# Fitting a nanobody to the helical face of a Trametes DRBM domain

A helical surface that mixes small hydrophobic residues with acids, bases and amides poses an awkward chemical problem. A binder has to cover the nonpolar patches while leaving each polar group either a partner or access to water. The target here, a DRBM domain-containing protein from Trametes, presented such a surface.

Target sequence: MANNGGTVELNNYLQARGLVPMLSWEDKPDGPRHETRWISQCKIGGEVLGTGTGPKLNVARDAAANEALVVLHARDANPETEDGGDAKTAVPEPATSGLRDSPEDRSTFR

Starting nanobody: QVQLVESGGGLVQAGGSLRLSCAASGFTGDIVVAAWYRQAPGKEREWVAAILISGGVTRYADSVKGRFTISRDNAKNTVYLQMNSLKPEDTAVYYCNVQEEIRPGYYDNYWGQGTQVTVSA

Here is the predicted structure of the unmutated complex.
Amino acid sequence: MANNGGTVELNNYLQARGLVPMLSWEDKPDGPRHETRWISQCKIGGEVLGTGTGPKLNVARDAAANEALVVLHARDANPETEDGGDAKTAVPEPATSGLRDSPEDRSTFR
Amino acid sequence: QVQLVESGGGLVQAGGSLRLSCAASGFTGDIVVAAWYRQAPGKEREWVAAILISGGVTRYADSVKGRFTISRDNAKNTVYLQMNSLKPEDTAVYYCNVQEEIRPGYYDNYWGQGTQVTVSA
Repeated sequence: MANNGGTVELNNYLQARGLVPMLSWEDKPDGPRHETRWISQCKIGGEVLGTGTGPKLNVARDAAANEALVVLHARDANPETEDGGDAKTAVPEPATSGLRDSPEDRSTFR
Repeated sequence: QVQLVESGGGLVQAGGSLRLSCAASGFTGDIVVAAWYRQAPGKEREWVAAILISGGVTRYADSVKGRFTISRDNAKNTVYLQMNSLKPEDTAVYYCNVQEEIRPGYYDNYWGQGTQVTVSA
């Protein structure tokens, strides 16, 4: 059982697609008074796909990566549309070129 | 043989609630993401909500935030969509979507047959 998510699973996702060079992070400290927290944004191709917070940078990045994974998986499932108000991204290939062999793909509406 | 069976749809008045279920069976790999989509007549299918199974992270479309809640029961391989404060514009066929990881970074994508939700004014 892969007990993952976070930056490890995001890296696996991106490596499988040759997209690791498009990953970037924006991190900043945040917190009331004397409590330090981190806010991290996970960006793919400059687009923010996830935001996370935590008491340490790696925790914030893992949370942001998990949010990005949810979005990336949704795009793989339905490449024609991306709900959530994202700016249209020029995805060069539909998610069907992502090695989907499931017969259920043919039941989707286009 | 992978199967996704949605249930819980029906007719409800505006302001009411419904709970959709999606029971998954026949998977040989790990299910990593489950999601709900919906399609109203004459419109494109739109994403509604998703959950990352391993971390429990959820995301919602803006149109349903605060009203819908996605959850899961991993022991039963079942995903739920609790829909509160329903509006006529929520009327659609709701589809369950599941992604199975077949190797690191590679996923198979499965869809249910859909369950109708109708919200009357």

All structures and binding changes described here were computed, not measured. Residues are numbered sequentially along each chain, not by an antibody scheme. Each design was built on the best one so far, called the reference, and compared with it.

In the starting model, the binder's CDR2 lay against target Asn66, Glu67 and Val70, while its framework covered target Ala74, Ala77 and Asn78. CDR3 reached from target His73 across to the helix bearing Tyr13, Ala16 and Arg17.

## CDR2 and CDR3 across the target's helices

With Leu52Ala/Gln99Pro, the binder was predicted to hold the target less tightly. In CDR2, Leu52 had rested on target Asn66 and Leu69, while Gln99 in CDR3 had hydrogen-bonded to both the backbone and side chain of target His73. The variant could not be placed reliably, so its contacts were unknown. Alanine has less reach than leucine and proline cannot donate a hydrogen bond, so either replacement could have cost contact.

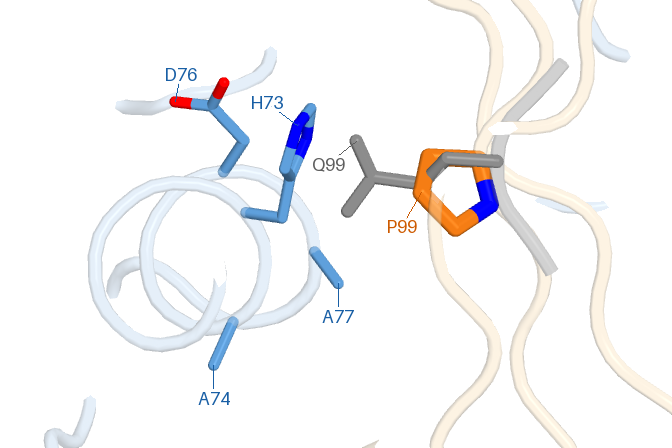
Gln99Pro is laid onto the earlier pose near target His73 and Asp76, with the old side chain gray, the new one orange and target residues blue. Each close-up shows one of several predicted models, with close polar atoms joined by dashes; the text counts only contacts that most of the models share.

When Pro104Ser/Gly105Ser was made in CDR3, binding was expected to be poorer. Binder Pro104 had only grazed target Asn12 and Ala16, and the backbone of Gly105 had hydrogen-bonded to target Arg17. No dependable pose emerged. Proline restricts a backbone and glycine permits unusual turns, so the serines may have altered the shape of the loop.

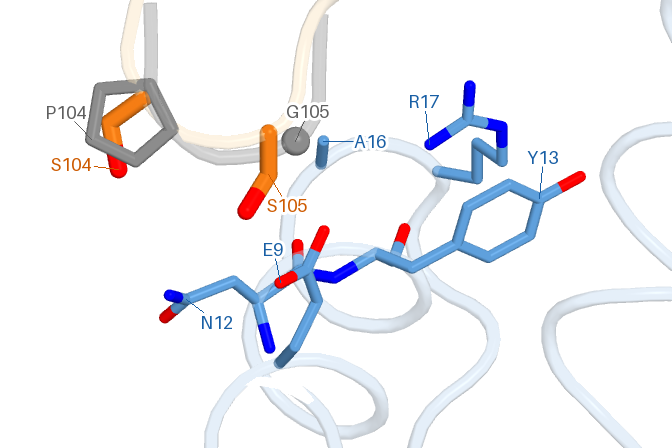
Gly105Ser and Pro104Ser are overlaid on the earlier pose beside target Asn12, Ala16 and Arg17.

Incorporating Ala50Asn/Arg59Asn/Asn109Thr reduced predicted affinity. In CDR2, Arg59 had lain along target Glu67 and Val70 and hydrogen-bonded to the backbone of target Leu49. Binder Ala50 had brushed target Val70, and Asn109 in CDR3 had touched target Ala77. The new arrangement was uncertain, but asparagine was probably too short to do the arginine's job.

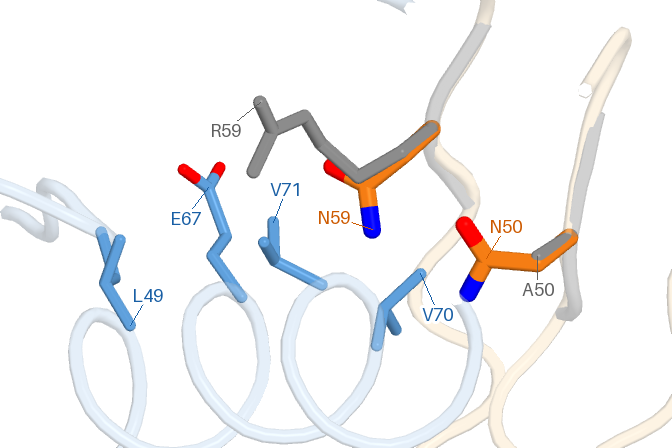
Arg59Asn and Ala50Asn are placed on the earlier pose with target Leu49, Glu67 and Val70.

The Gln99Arg/Tyr106Ile form performed far better than the reference in the predictions, and took its place. In a shifted pose, binder Arg99 kept a hydrogen bond to target His73 and added a salt bridge to target Asp76, despite lying near the positive charge of target Arg17. Binder Ile106 touched target Ala16, as the tyrosine had. The new charge pair was the likeliest explanation, although the two CDR3 replacements were not separated.

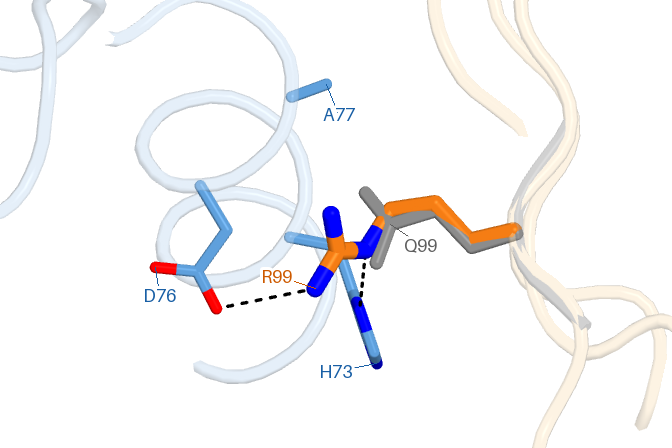
Gln99Arg appears beside target His73, Asp76 and Ala77, with the old binder laid onto the new pose.

## CDR3 around target Glu9 and Tyr13

The modelled binding of Asn97Ser/Arg103Lys/Tyr107Asn was far worse than that of the reference. Binder Tyr107 had hydrogen-bonded to target Glu9 and nestled against target Tyr13 and His73, bridging the two helices. Binder Asn97 had scarcely reached target Ala77, and Arg103 had no consistent partner. Loss of the aromatic ring was therefore the main suspect, though there was no trustworthy pose to check.

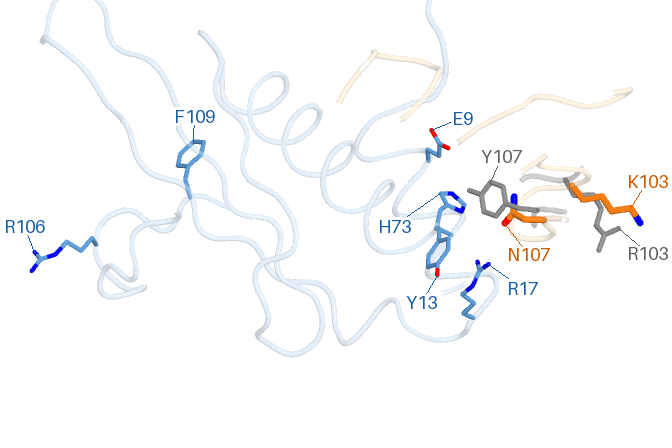
Tyr107Asn and Arg103Lys are shown with target Glu9, Tyr13, Arg17 and His73.

With Val57Gln/Tyr107Pro, the binder was predicted to grip far less tightly, and its position was again unresolved. In CDR2, Val57 had touched target Glu67 and Val70. At binder position 107, proline offered neither the aromatic surface nor the hydroxyl of tyrosine. This strengthened the case for that side chain without excluding harm from the glutamine.

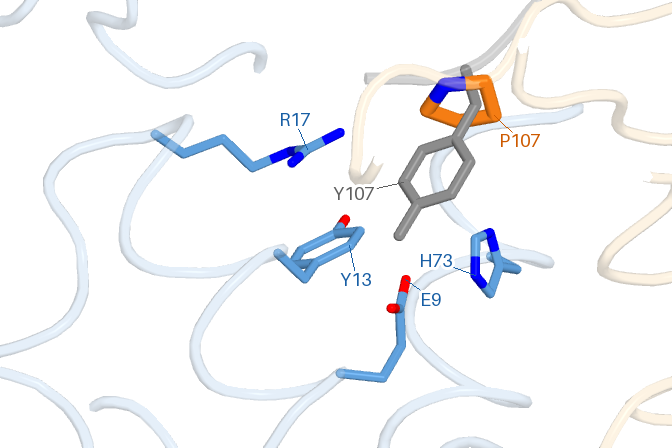
Tyr107Pro is set onto the earlier pose among target Glu9, Tyr13 and His73.

When Glu101Arg/Ile106Tyr was made, binding was expected to be comparable, and the reference was kept. The pose shifted, and binder Arg101 turned a like-charge encounter with target Glu9 into a salt bridge. Binder Tyr106 met target Ala16 much as isoleucine had. The contacts did not explain why the better charge match brought no net gain.

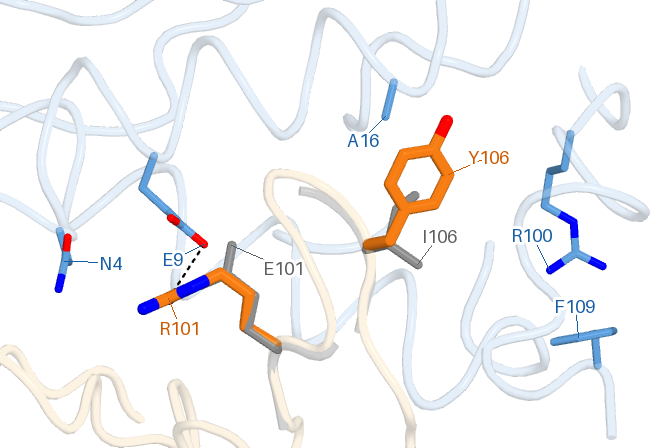
Glu101Arg and Ile106Tyr are drawn with target residues including Glu9 and Ala16.

## CDR2 beside target Asn66 and Glu67

Incorporating Ser54Thr/Val57Thr boosted predicted affinity, and this design became the reference. Binder Thr54 gave up the serine's hydrogen bonds to target Asn4, while Thr57 lay on target Asn66 and Glu67 instead of Glu67 and Val70. As the pose adjusted, binder Arg59 gained hydrogen bonds to the backbones of target Leu49 and Glu67, and binder Leu52 regained target Leu69. Threonine resembles valine in shape but carries a hydroxyl, which may have suited this polar patch and let the whole loop settle better.

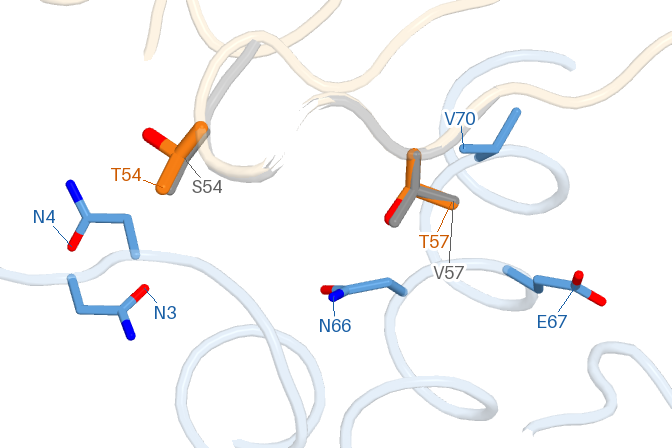
Val57Thr and Ser54Thr appear near target Asn4, Asn66 and Glu67, with the old binder overlaid on the new pose.

## The loops around target His73 and Ala77

The Arg99Lys/Tyr110Asp form performed far worse than the reference in the predictions. Binder Lys99 still hydrogen-bonded to target His73 and paired with target Asp76, but no longer packed against that acid, and the binder adopted a different pose. Position 110 in CDR3 had no stable contact in either form. Arginine's broad head may have mattered beyond its charge, or Tyr110 may have supported the loop from within.

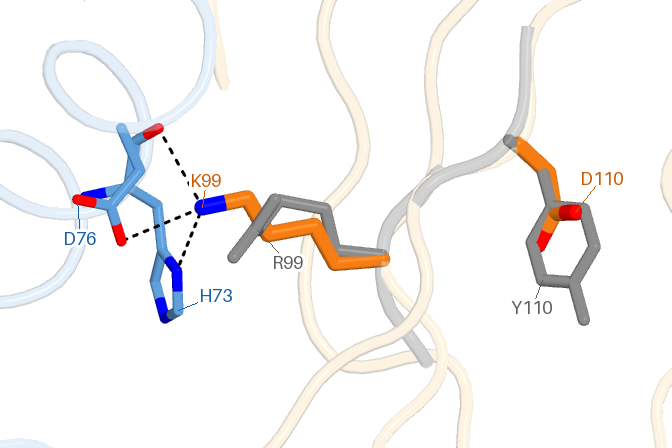
Arg99Lys and Tyr110Asp are shown with target His73 and Asp76, the old binder superposed on the new pose.

The computed binding of Asp30Arg/Asn109Leu fell below that of the reference. Position 30 in CDR1 made no lasting contact before or after. Binder Leu109 still touched target Ala77 but lost the asparagine's hydrogen bond to its backbone. The shifted pose added packing from binder Tyr37 and Thr57, apparently too little to compensate.

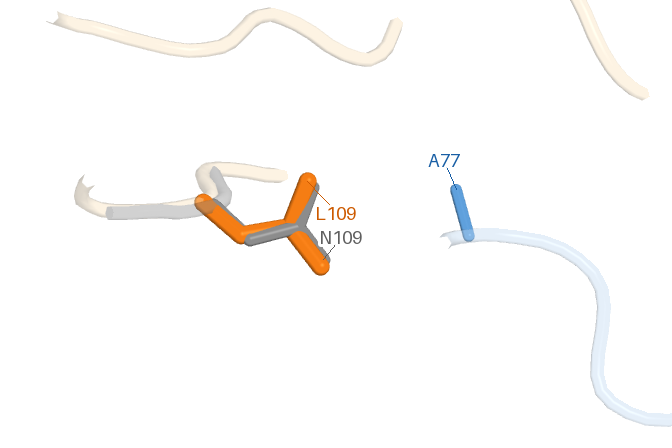
Asn109Leu is seen at target Ala77, with the old binder laid onto the new pose.

With Val33Met/Asn109Gln, the binder was predicted to attach less tightly. Val33 in CDR1 had rested on target His73, whereas Met33 met target Met22 and Gly45 in a different pose. Binder Gln109 lost the hold on target Ala77 altogether. The longer side chains may not have fitted the original arrangement.

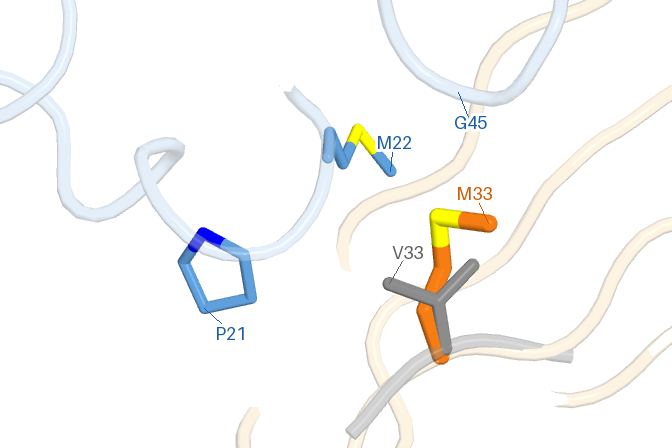
Val33Met appears by target Pro21, Met22 and Gly45, with the old binder placed on the new pose.

When Val32Ile/Gly105Thr was made, binding was expected to be poorer. Ile32 in CDR1 made fuller contact with target His73, and binder Thr105 touched target Asn12 and Ala16. However, the glycine's backbone hydrogen bond to target Arg17 disappeared as the pose shifted, as did packing by binder Leu52, Pro104 and Ile106. As with the earlier serine, a side chain at position 105 may have disturbed the turn.

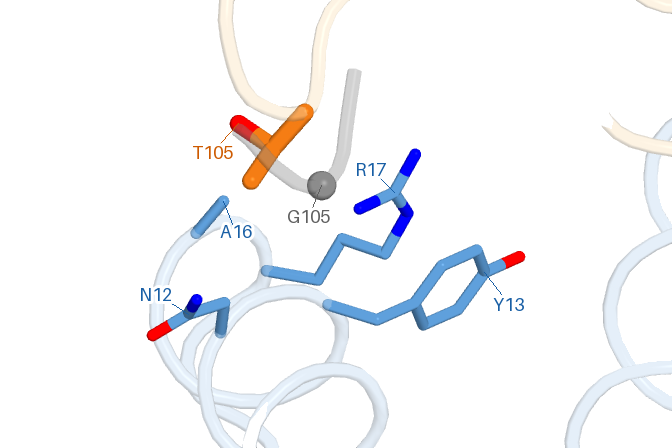
Gly105Thr is shown near target Asn12, Ala16 and Arg17, with the old binder overlaid on the new pose.

Incorporating Arg59Asn/Arg99Tyr/Tyr107Asp sharply reduced predicted affinity and left no reliable pose. The replacements removed the binder's salt-bridge partners for target Glu67 and Asp76, and put an acid where tyrosine had hydrogen-bonded to target Glu9. All three plausibly worsened the match to these acidic residues, but their shares could not be separated.

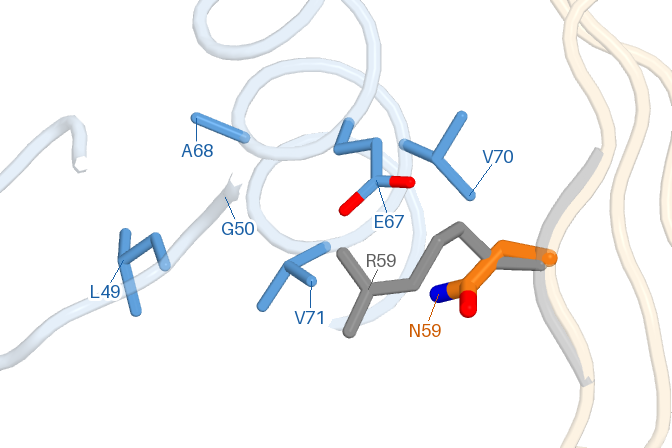
Arg59Asn is laid onto the earlier pose beside target Leu49, Glu67 and Val70.

## CDR1 and its neighbouring loops

The Ile31Val/Val32Leu/Pro104Glu form was predicted to outperform the reference, and was carried forward. In CDR1, Leu32 reached both target Glu9 and His73, where valine had only skimmed the histidine. Binder position 31, previously without a steady partner, now met Phe109 in the target's tail, while binder Glu104 kept the proline's contact with target Asn12.

The shifted pose also brought binder Ala24 and Ile53 against that tail, at the cost of some packing by binder Leu52 and Ile106. Sheltering the phenylalanine among nonpolar side chains may have driven the gain, although such a tail could well be mobile.

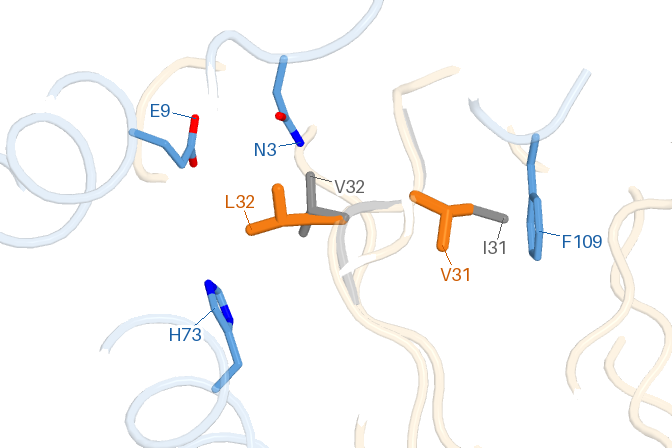
Val32Leu and Ile31Val appear with target Glu9, His73 and Phe109, the old binder laid onto the new pose.

The modelled binding of Thr57His/Arg59Met/Glu104Gln was far worse than that of the reference, and the binder could not be positioned with confidence. Binder Thr57 had by then acquired a hydrogen bond to target Asp101, which a bulkier histidine might have disrupted. Methionine could not reproduce the arginine's hydrogen bonds to the target backbone at Leu49 and Glu67. The glutamine, at a position facing target Asn12, seemed the mildest change.

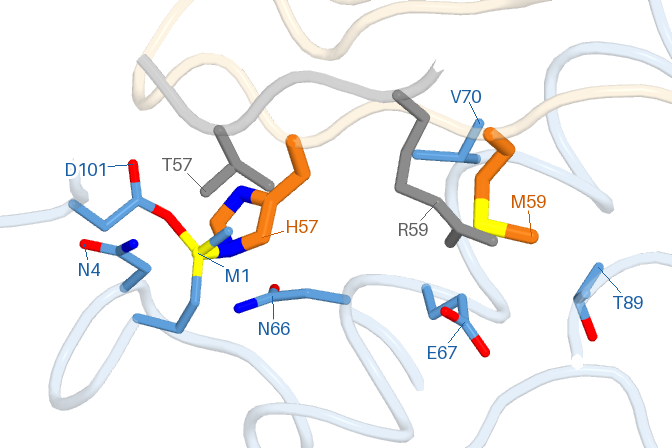
Arg59Met and Thr57His are drawn with target Asn66, Glu67, Val70 and Asp101.

With Ile102Val/Ile106Tyr, the binder was predicted to hold less tightly. Position 102 in CDR3 had no regular contact either way, and binder Tyr106 leaned on target Ala16, which isoleucine had only brushed. Yet the pose moved, and binder Ala24 and Val31 lost target Phe109 while binder Ile53 lost target Thr108. A local gain seemed to have been outweighed by distant losses.

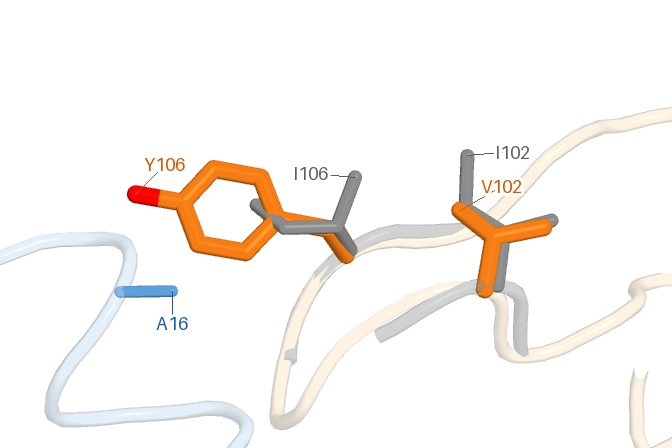
Ile106Tyr and Ile102Val are shown with target Ala16.

## The interface as a whole

The best design carried Ile31Val/Val32Leu/Ser54Thr/Val57Thr/Gln99Arg/Pro104Glu/Tyr106Ile. It was predicted to bind far better than the starting nanobody, through a confidently modelled interface.

Final nanobody: QVQLVESGGGLVQAGGSLRLSCAASGFTGDVLVAAWYRQAPGKEREWVAAILITGGTTRYADSVKGRFTISRDNAKNTVYLQMNSLKPEDTAVYYCNVREEIREGIYDNYWGQGTQVTVSA

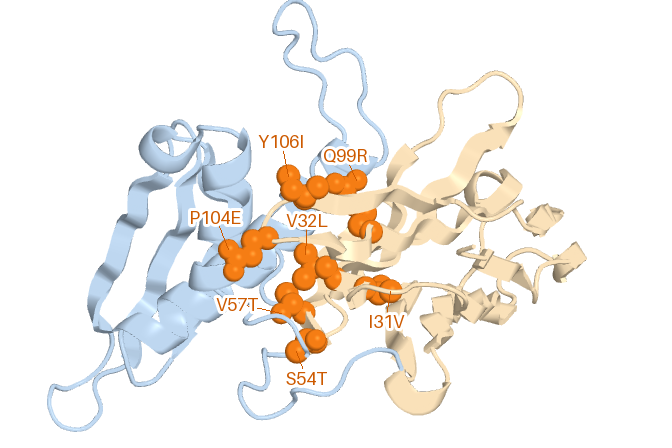
The whole final complex shows the target in pale blue, the binder in pale orange and side chains that differ from the start as orange spheres.

The predictions favored arginine at binder position 99, reaching target His73 and Asp76, and at binder position 59, reaching the target backbone at Leu49 and Glu67. In CDR3 they also favored aromatic Tyr107 between the helices, glycine at 105, and the short amide of Asn109 against target Ala77. Elsewhere on the binder, the preferred design had threonines at 54 and 57 and aliphatic residues at 31 to 33. Its Ala24, Phe27, Val31 and Ile53 gathered around target Phe109, while framework Tyr37, Arg45, Trp47 and Trp111, which were never varied, held the target from Ala74 to Asn78.

Because replacements always came in groups, these preferences remained inferences. The predictions disfavored designs that gave up either arginine or Tyr107, added a side chain at binder position 105, or exchanged binder Asn109. They also argued against accepting extra packing at one position when it displaced hydrogen bonds or packing elsewhere.